Side-chain replacements in a minibinder against MIX23

The target is Protein MIX23 from Neoptera, possibly a single domain of it: MATTSVQCGDFLEFQDLLKKMRLIDDKIIYMLNTTIPTESFKGQVDPTAQCKDLFQQIESEHAHRERAITKCLNVTKEKVMHMKKLKDNGDESTTLLKNLRKEQNKLRLLQSELNIEEVVRKRTVQVYYERCRGFYKPPHMDT

The starting design is a 65-residue minibinder: VPPYYRYRLIRLLLDYIFRKILRKVYRVQKRIERRIDDDDDDDEVDELMEVVIELVIMLLRLALA

This is the structural model for those sequences.
């Protein structure tokens, strides 16, 4: 249950966790397309309340994923800074240079994960707006 | 012929394409990570693959605008 304390060790394990968390957005989009009525449903579902709940879930899931990525990015930045300092002080060991390269590549991959997260959020918000704009308008809906 | 059904079909197709592109981005990132673990000294290829990933992400961002 401690998925909010994700460790930034192996990038492939972290990527797999992100992929699982992003499937939640696919489920939200499915619910938007199937449970939010057009105009012909007769009160079996409160569409204003459901649209509000779905938007809160969109924001919560994005914030959770963004926090996980940012935490790992910051840990990786600190490791890169430390190894660069050792290199700048004259350490030319093959082990240091290979580890620095590995962490620099991890840093670039993590920055790409932030960029992917914004694209995933934008897609989900677009579907939300299309289906919910007649029922509920969130206070800070930027696209 | 009801045009809104064709409009919804187009949106389902766009969703499918979005998911396929994103899956390929993940696959390329996974390939980069495996190359780093192999201790191969081919940084230019890894950097080029990352540039391609960022271009694809930018194109997705523009398509969603």
């Amino acid at each position: 249950m401690a998925t909010t304390s994700v460790q930034c060790g192996d990038f492939l394990e972290f990527q797999d966790l992100l992929k699982k968390m992003r499937l939640i957005d696919d489920k939200i989009i499915y619910m938007l397309n199937t449970t939010i009525p057009t105009e012909s449903f007769k009160g079996q579902v409160d569409p204003t309340a459901q649209c509000k709940d779905l938007f809160q879930q969109i924001e919560s899931e994005h914030a959770h994923r963004e926090r996980a990525i940012t935490k790992c990015l910051n840990v990786t930045k600190e490791k890169v800074m430390h190894m660069k300092k050792l290199k700048d002080n004259g350490d030319e060991s093959t082990t240091l240079l290979k580890n620095l390269r590995k962490e620099q590549n991890k840093l670039r991959l993590l920055q790409s994960e932030l960029n992917i997260e914004e694209v995933v959020r934008k897609r989900t918000v677009q579907v939300y707006y299309e289906r919910c704009r007649g029922f509920y308008k969130p206070p800070h809906m930027d696209t | 012929v009801p045009p809104y059904y064709r409009y919804r079909l187009i949106r389902l197709l766009l969703d499918y394409i979005f998911r396929k592109i994103l899956r390929k981005v993940y696959r390329v990132q996974k390939r980069i990570e495996r190359r780093i673990d192999d201790d191969d000294d081919d940084d230019e290829v890894d950097e080029l693959m990352e540039v391609v990933i960022e271009l694809v992400i930018m194109l997705l961002r523009l398509a969603l605008a």

However plausible they look, the structures and binding effects described here are computed predictions, not measurements.

1. The predicted verdict on F18Y is destabilizing for binding, judged against the reference (the best design so far, here the starting one). Phe18, in the binder's first helix, rests against target Val119, Val120 and Arg123. With tyrosine, the complex has no reliable pose. The added hydroxyl may be hard to accommodate beside the nonpolar valines.

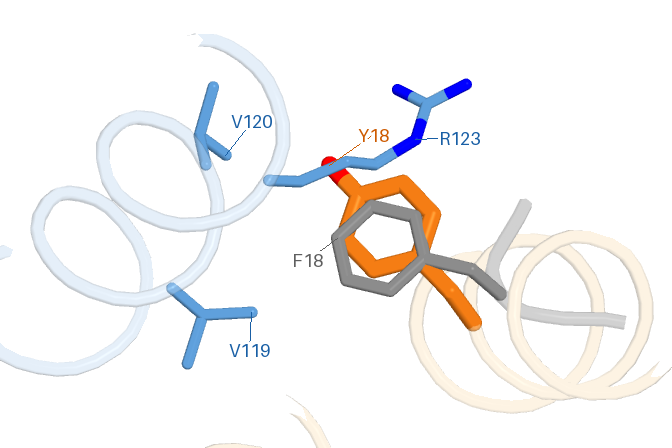
F18Y beside target Val119, Val120 and Arg123, with the old side chain in gray, the new one in orange and target residues in blue. Here and below, any dashes link polar atoms that lie close in one sampled model; the text follows the consensus of the predictions, so the two can differ.

2. In comparison to the reference, the binder carrying F18Q shows a predicted loss of affinity. Glutamine puts a flexible, polar amide where the ring meets the target's valines and Arg123, and again the binder cannot be placed with confidence. The patch seems to need a nonpolar partner.

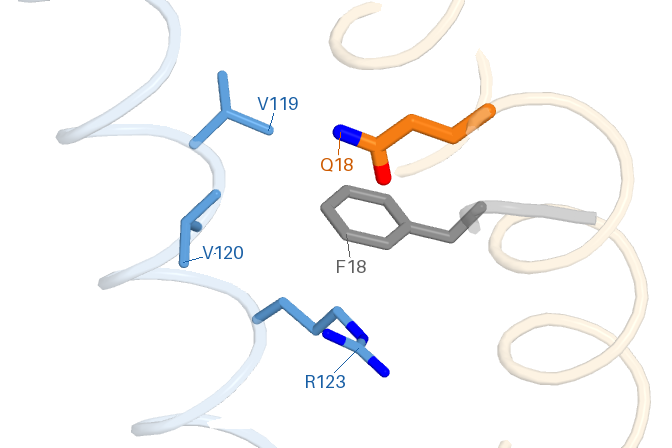
F18Q laid onto the earlier design's pose, near target Val119, Val120 and Arg123.

3. The L22N variant is expected to bind the target far worse. Leu22, a turn along from Phe18, only grazes target Ile116 and Val120, and the asparagine variant has no dependable pose. So light a contact does not explain so large a loss. Leucine may also support the binder's own fold, and asparagine is a poorer helix former.

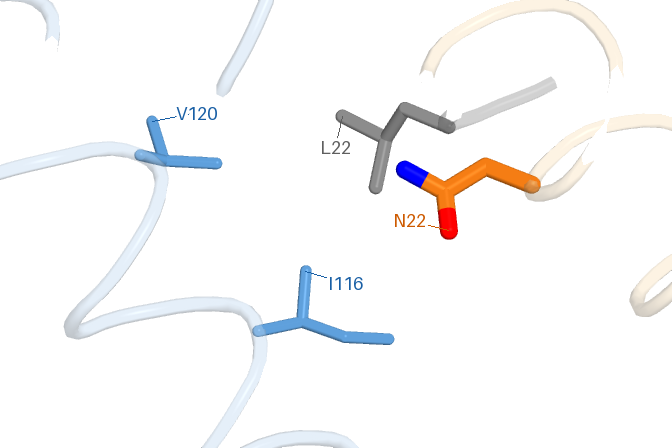
L22N laid onto the earlier design's pose, near target Ile116 and Val120.

4. If F18L is tested, it is predicted to come out far behind the reference. Leucine keeps position 18 hydrophobic, yet the fit against target Val119, Val120 and Arg123 gives way to an uncertain pose. Taken with tyrosine and glutamine, this suggests that the site needs both the flat shape and the nonpolar character of phenylalanine. Phe18 stays.

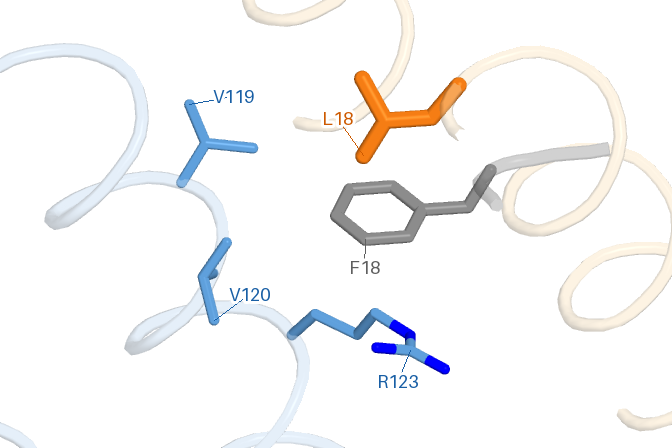
F18L laid onto the earlier design's pose, near target Val119, Val120 and Arg123.

5. Once E50K is introduced, the modelled binder is neither tighter nor weaker. Glu50, in the second helix, lies against target Arg108 and hydrogen-bonds to Ser112. Lysine still touches Arg108, now with a like charge, and bonds to target Asn105 instead. Elsewhere, binder Asp39 and Glu47 form salt bridges with target Lys98 and Arg108, and binder Gln29 reaches target Phe11. These gains may offset the repulsion. The reference is unchanged.

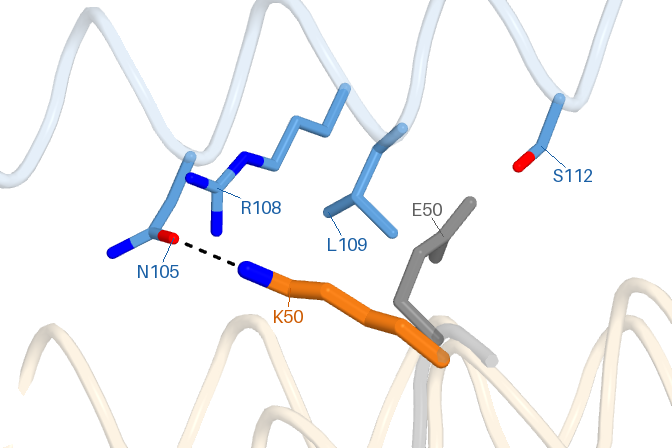
E50K among target Asn105, Arg108, Leu109 and Ser112.

6. For Y26L, the computed verdict is strongly destabilizing for binding. Tyr26, in the first helix, lies along target Gln15 and Lys19, with a backbone hydrogen bond to Gln15 and another hydrogen bond to target Arg22. The leucine variant yields no trustworthy pose. Leucine has neither the broad ring nor the hydroxyl, and either could matter on this surface of long polar side chains.

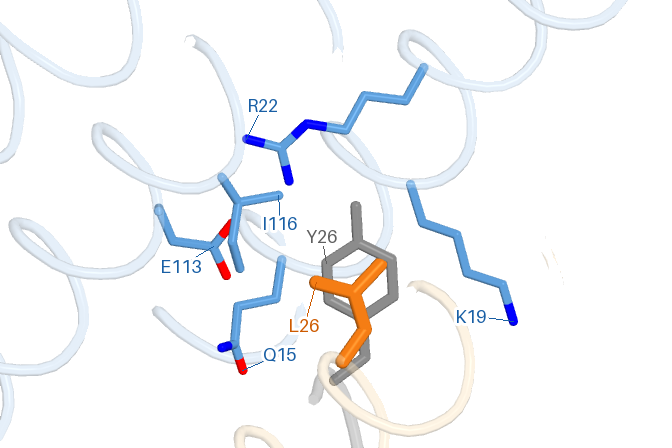
Y26L with target Gln15, Lys19, Arg22, Glu113 and Ile116.

7. Compared with the reference, the binder carrying E54G shows a loss of computed affinity. Glu54, in the second helix, hydrogen-bonds to target Ser112 and Asn115, whereas glycine makes no lasting contact. The cost could come from the missing bonds or from glycine's tendency to loosen a helix.

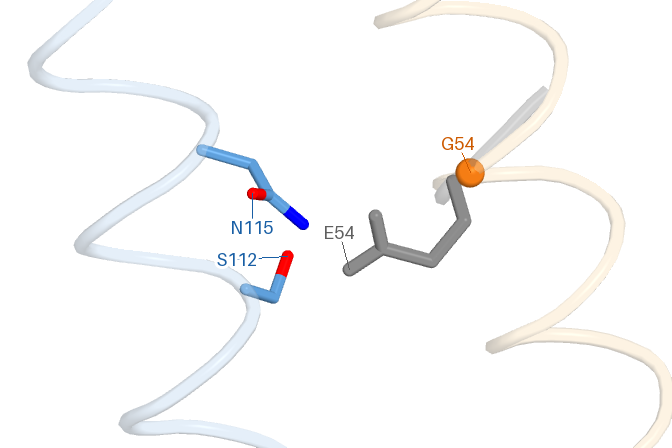
E54G opposite target Ser112 and Asn115.

8. The Y7E variant probably binds about equally well, according to the prediction. Tyr7, near the binder's N-terminus, only brushes target Glu130, and glutamate finds no stable partner. The position appears too peripheral for the added charge to matter, and tyrosine is retained.

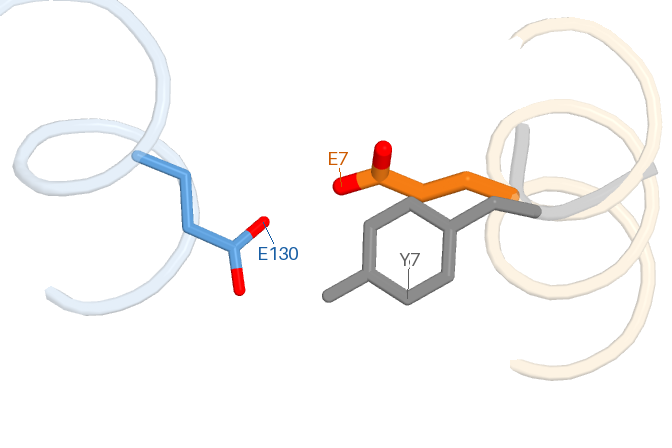
Y7E near target Glu130.

9. If E54Y is tested, it is expected to fall behind the reference. In place of glutamate's hydrogen bonds to target Ser112 and Asn115, there is a bulky ring and no well-defined pose. With glycine also unfavorable, a polar side chain of moderate size seems to suit this spot.

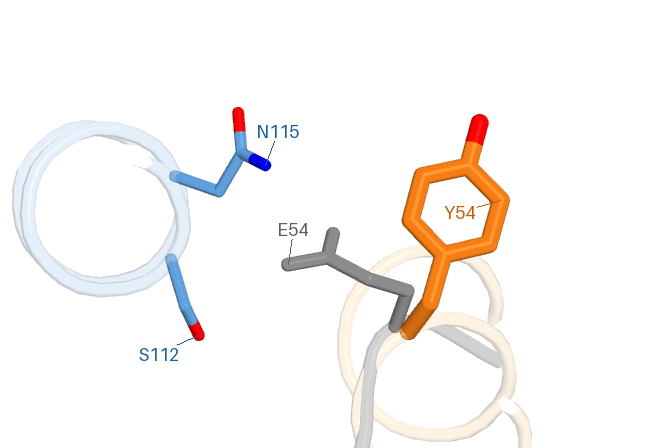
E54Y opposite target Ser112 and Asn115.

10. Once E33Q is introduced, the binder is predicted to become tighter. Glu33, in the first helix, presses against target Phe11 and Leu12. Glutamine keeps those contacts and also reaches target Leu109. A neutral amide of nearly the same shape is likely easier to bury among hydrophobic residues than a carboxylate. Farther away, target Val119 gains contact with binder Arg61 and loses it with Leu64. This variant becomes the reference.

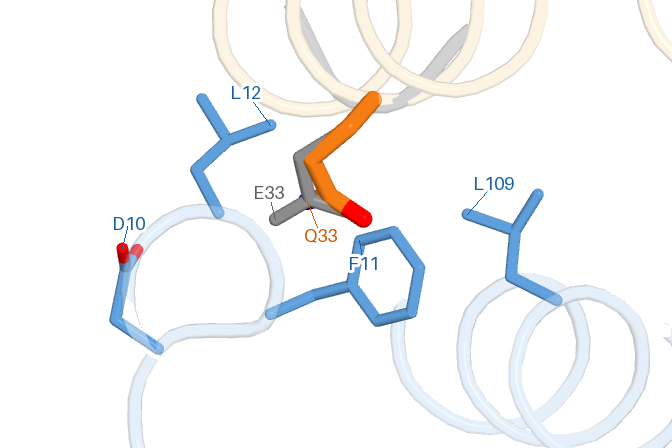
E33Q with target Asp10, Phe11, Leu12 and Leu109.

11. The predicted verdict on E50W is stabilizing for binding. In the current reference, Glu50 touches target Arg108 and forms a salt bridge with it. Tryptophan instead spreads across target Asn105, Arg108 and Leu109, while binder Glu47 takes over the salt bridge. Since lysine here made little difference, the gain plausibly comes from the broad ring covering more surface. Binder Tyr7 and Leu64 also gain contact with target Arg131 and Val119, respectively, and Glu54 loses its bond to target Asn115. Trp50 joins Gln33 in the reference.

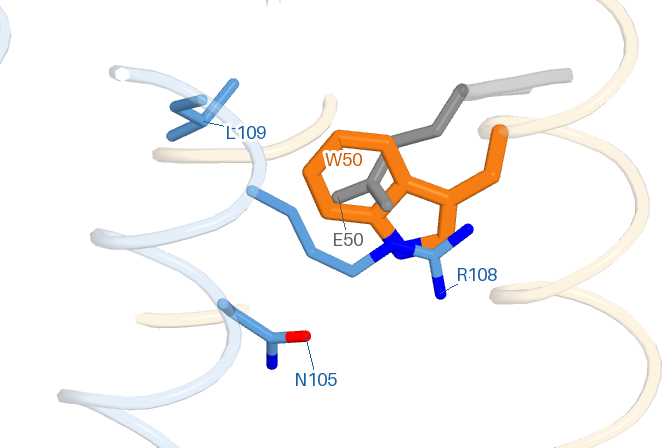
E50W against target Asn105, Arg108 and Leu109.

12. In comparison to the reference, the binder carrying Y7K shows essentially no change in predicted affinity. Tyr7 now hydrogen-bonds to target Glu130 and leans on Arg131, and lysine maintains neither contact. Binder Tyr4 and Arg11 also leave target Thr38 and Val127. As with glutamate at position 7, these edge contacts appear to be worth little. The replacement is not kept.

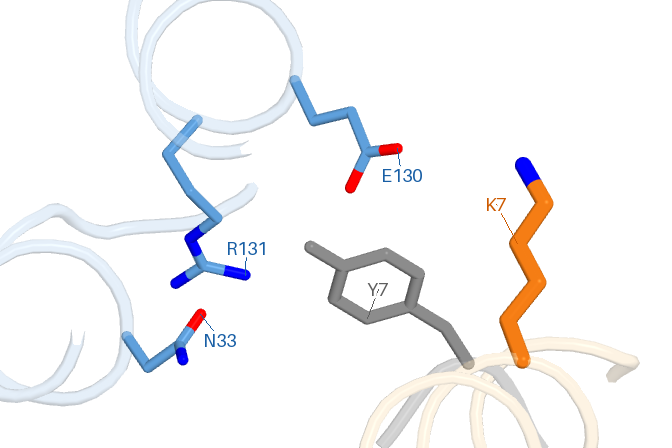
Y7K near target Asn33, Glu130 and Arg131.

13. The variant combining R8E and R61Q is expected to bind worse. In the first helix, Arg8's hydrogen bond to the backbone of target Asn33 gives way to a salt bridge between Glu8 and target Arg131. In the second, Gln61 touches target Val119 just as Arg61 does. Binder Tyr4, Tyr7 and Arg11 lose their contacts with target Thr38, Arg131 and Val127, respectively, but similar losses accompany Y7K without a clear penalty. The contacts leave the result unexplained, and neither replacement can be singled out.

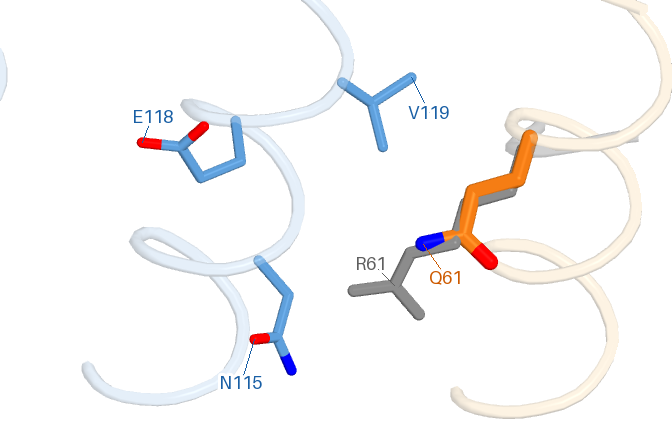
R61Q beside target Asn115, Glu118 and Val119.

14. If E54D is tested, it is predicted to finish level with the reference. By now Glu54 merely skims target Arg108. The shorter aspartate has no persistent contact, and binder Tyr7 slips off target Arg131. Unlike the glycine and tyrosine variants, this one keeps the charge and starts from a design without the Ser112 and Asn115 bonds, either of which could explain the tolerance. Glu54 stays.

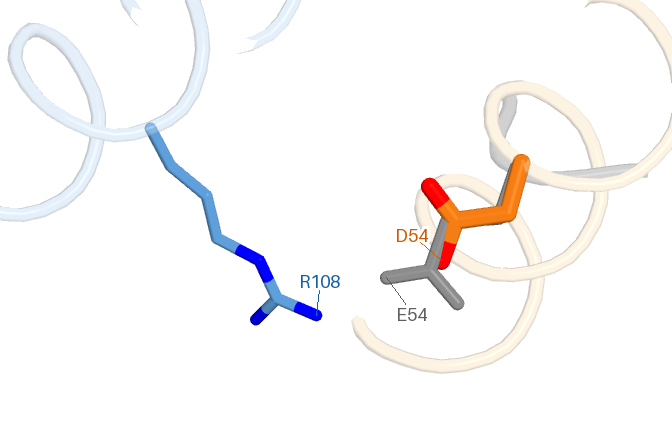
E54D near target Arg108.

15. Once I57H is introduced, the modelled binder becomes weaker. Ile57, in the second helix, sits against target Asn115 and Ile116, whereas histidine contacts and hydrogen-bonds to target Ser112. Binder Leu22 gains contact with Ile116, but Gln29 loses a hydrogen bond to target Glu113, and binder Ile32 and Tyr4 part from target Leu109 and Thr38. The new polar bond seems a poor trade for isoleucine's hydrophobic fit.

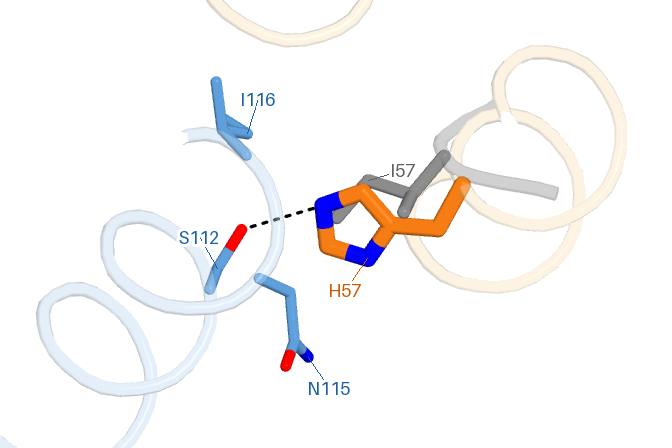
I57H with target Ser112, Asn115 and Ile116.

16. For K30M, the computed verdict is neutral for binding. Lys30, in the first helix, rests on target Leu12, and methionine does the same. The contact probably depends on the long nonpolar stretch that both side chains offer, with little role for the charge. The reference keeps lysine.

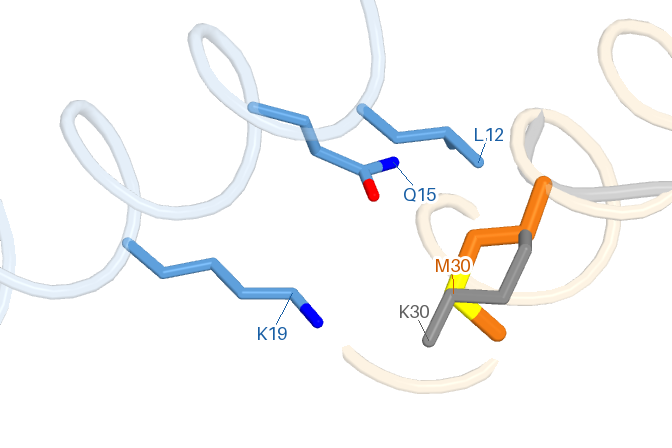
K30M beside target Leu12, Gln15 and Lys19.

17. Compared with the reference, the binder carrying L14R and I53F shows a predicted gain in affinity. Leu14, in the first helix, has no steady partner, whereas arginine forms a salt bridge with target Glu130. In the second helix, Ile53 scarcely reaches target Ser112, and the larger phenylalanine settles against it. Binder Tyr7 leaves target Glu130 and Arg131, and binder Arg11 leaves Val127. Like charges also draw closer, with binder Arg11 near target Arg131 and binder Arg61 near target Lys122. Charge pairing and fuller packing could each help, but their shares cannot be separated. Both replacements enter the reference.

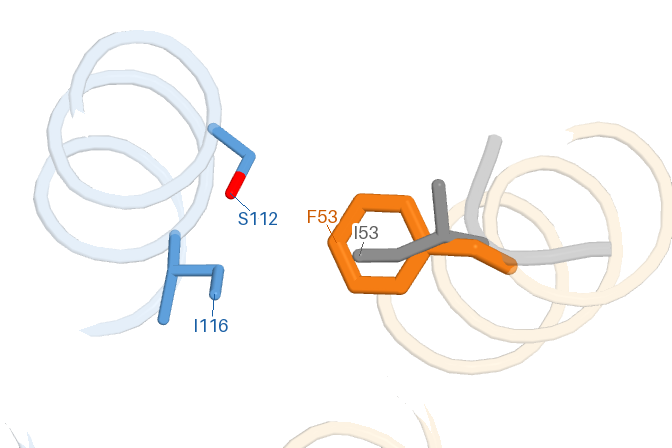
I53F against target Ser112 and Ile116.

18. The R19H variant is expected to bind about as well as the reference. Arg19, in the binder's first helix, lies close to the like charge of target Arg123. Histidine instead hydrogen-bonds to target Asp26, and binder Arg61 no longer sits near target Lys122. These changes look helpful, and the contacts do not show why they bring no gain. Arg19 remains.

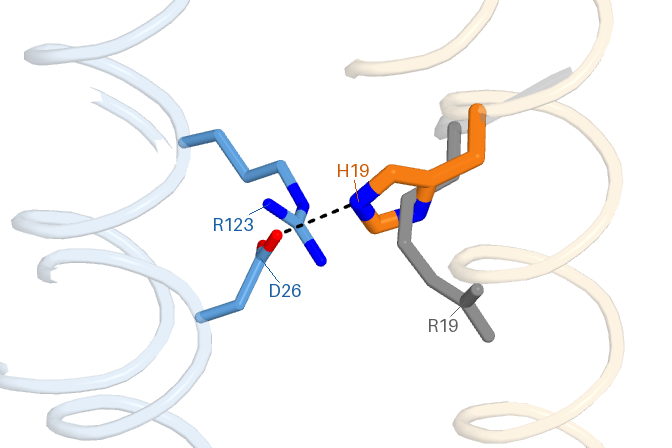
R19H near target Asp26 and Arg123.

19. If L64A is tested, it is predicted to come out level with the reference. Leu64, at the end of the second helix, lies against target Val119, Lys122 and Arg123, with a backbone hydrogen bond to Gln126. Alanine only brushes Val119 and Arg123. Meanwhile, binder Arg19 meets target Asp26, binder Lys30 nears the like charge of target Lys19, and binder Arg61 moves away from target Lys122. Leucine's contacts may be dispensable or offset by these shifts. The reference stands.

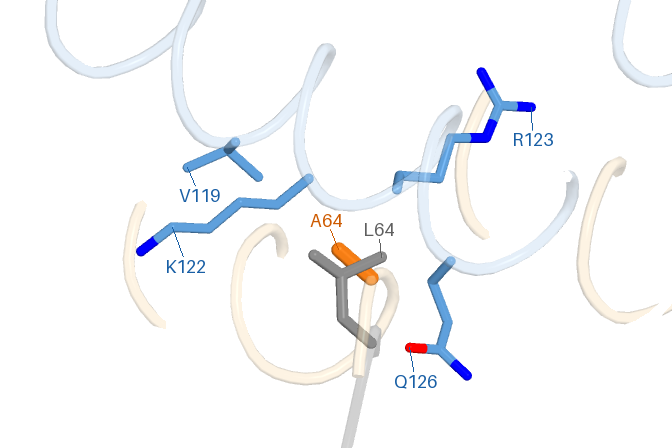
L64A with target Val119, Lys122, Arg123 and Gln126.

The best design overall is variant 17, which carries L14R, E33Q, E50W and I53F. It has a confidently modelled interface and is predicted to bind far better than the starting design.

Its sequence is: VPPYYRYRLIRLLRDYIFRKILRKVYRVQKRIQRRIDDDDDDDEVDELMWVVFELVIMLLRLALA

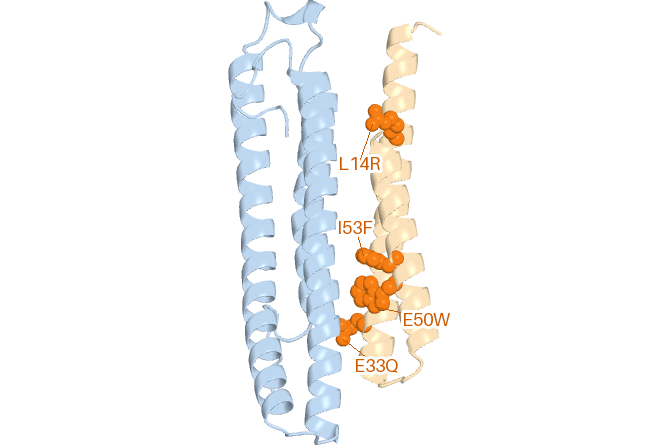
The whole final complex, with the target in pale blue, the binder in pale orange and the side chains that differ from the start as orange spheres.

Against MIX23, the predictions favor hydrophobic and aromatic side chains along the target's helices. Binder position 18 needs phenylalanine against target Val119 and Arg123, and position 26 is best left as tyrosine against target Gln15, Lys19 and Arg22. Leucine at 22 and isoleucine at 57, both near target Ile116, should stay nonpolar. Neutral glutamine at 33 suits the patch formed by target Phe11, Leu12 and Leu109, and tryptophan at 50 suits the surface of target Arg108 and Leu109. Arginine at 14, facing target Glu130, and phenylalanine at 53, facing Ser112, are supported only as a pair.

The favored design also sets acidic residues against the target's basic ones: binder Asp15 with Arg123, Asp39 with Lys98 and Lys102, Asp43 and Asp46 with Arg101, and Glu47 with Arg108. None of these binder residues is varied, so their individual value is unknown. Binder positions 7, 19, 30 and 64 tolerate the replacements tried.

The predictions argue against leucine at binder positions 18 or 26, tyrosine or glutamine at 18, asparagine at 22, histidine at 57, glycine or tyrosine at 54, and R8E combined with R61Q. A new hydrogen bond or salt bridge does not by itself ensure better predicted binding, so it should not be bought at the expense of hydrophobic packing.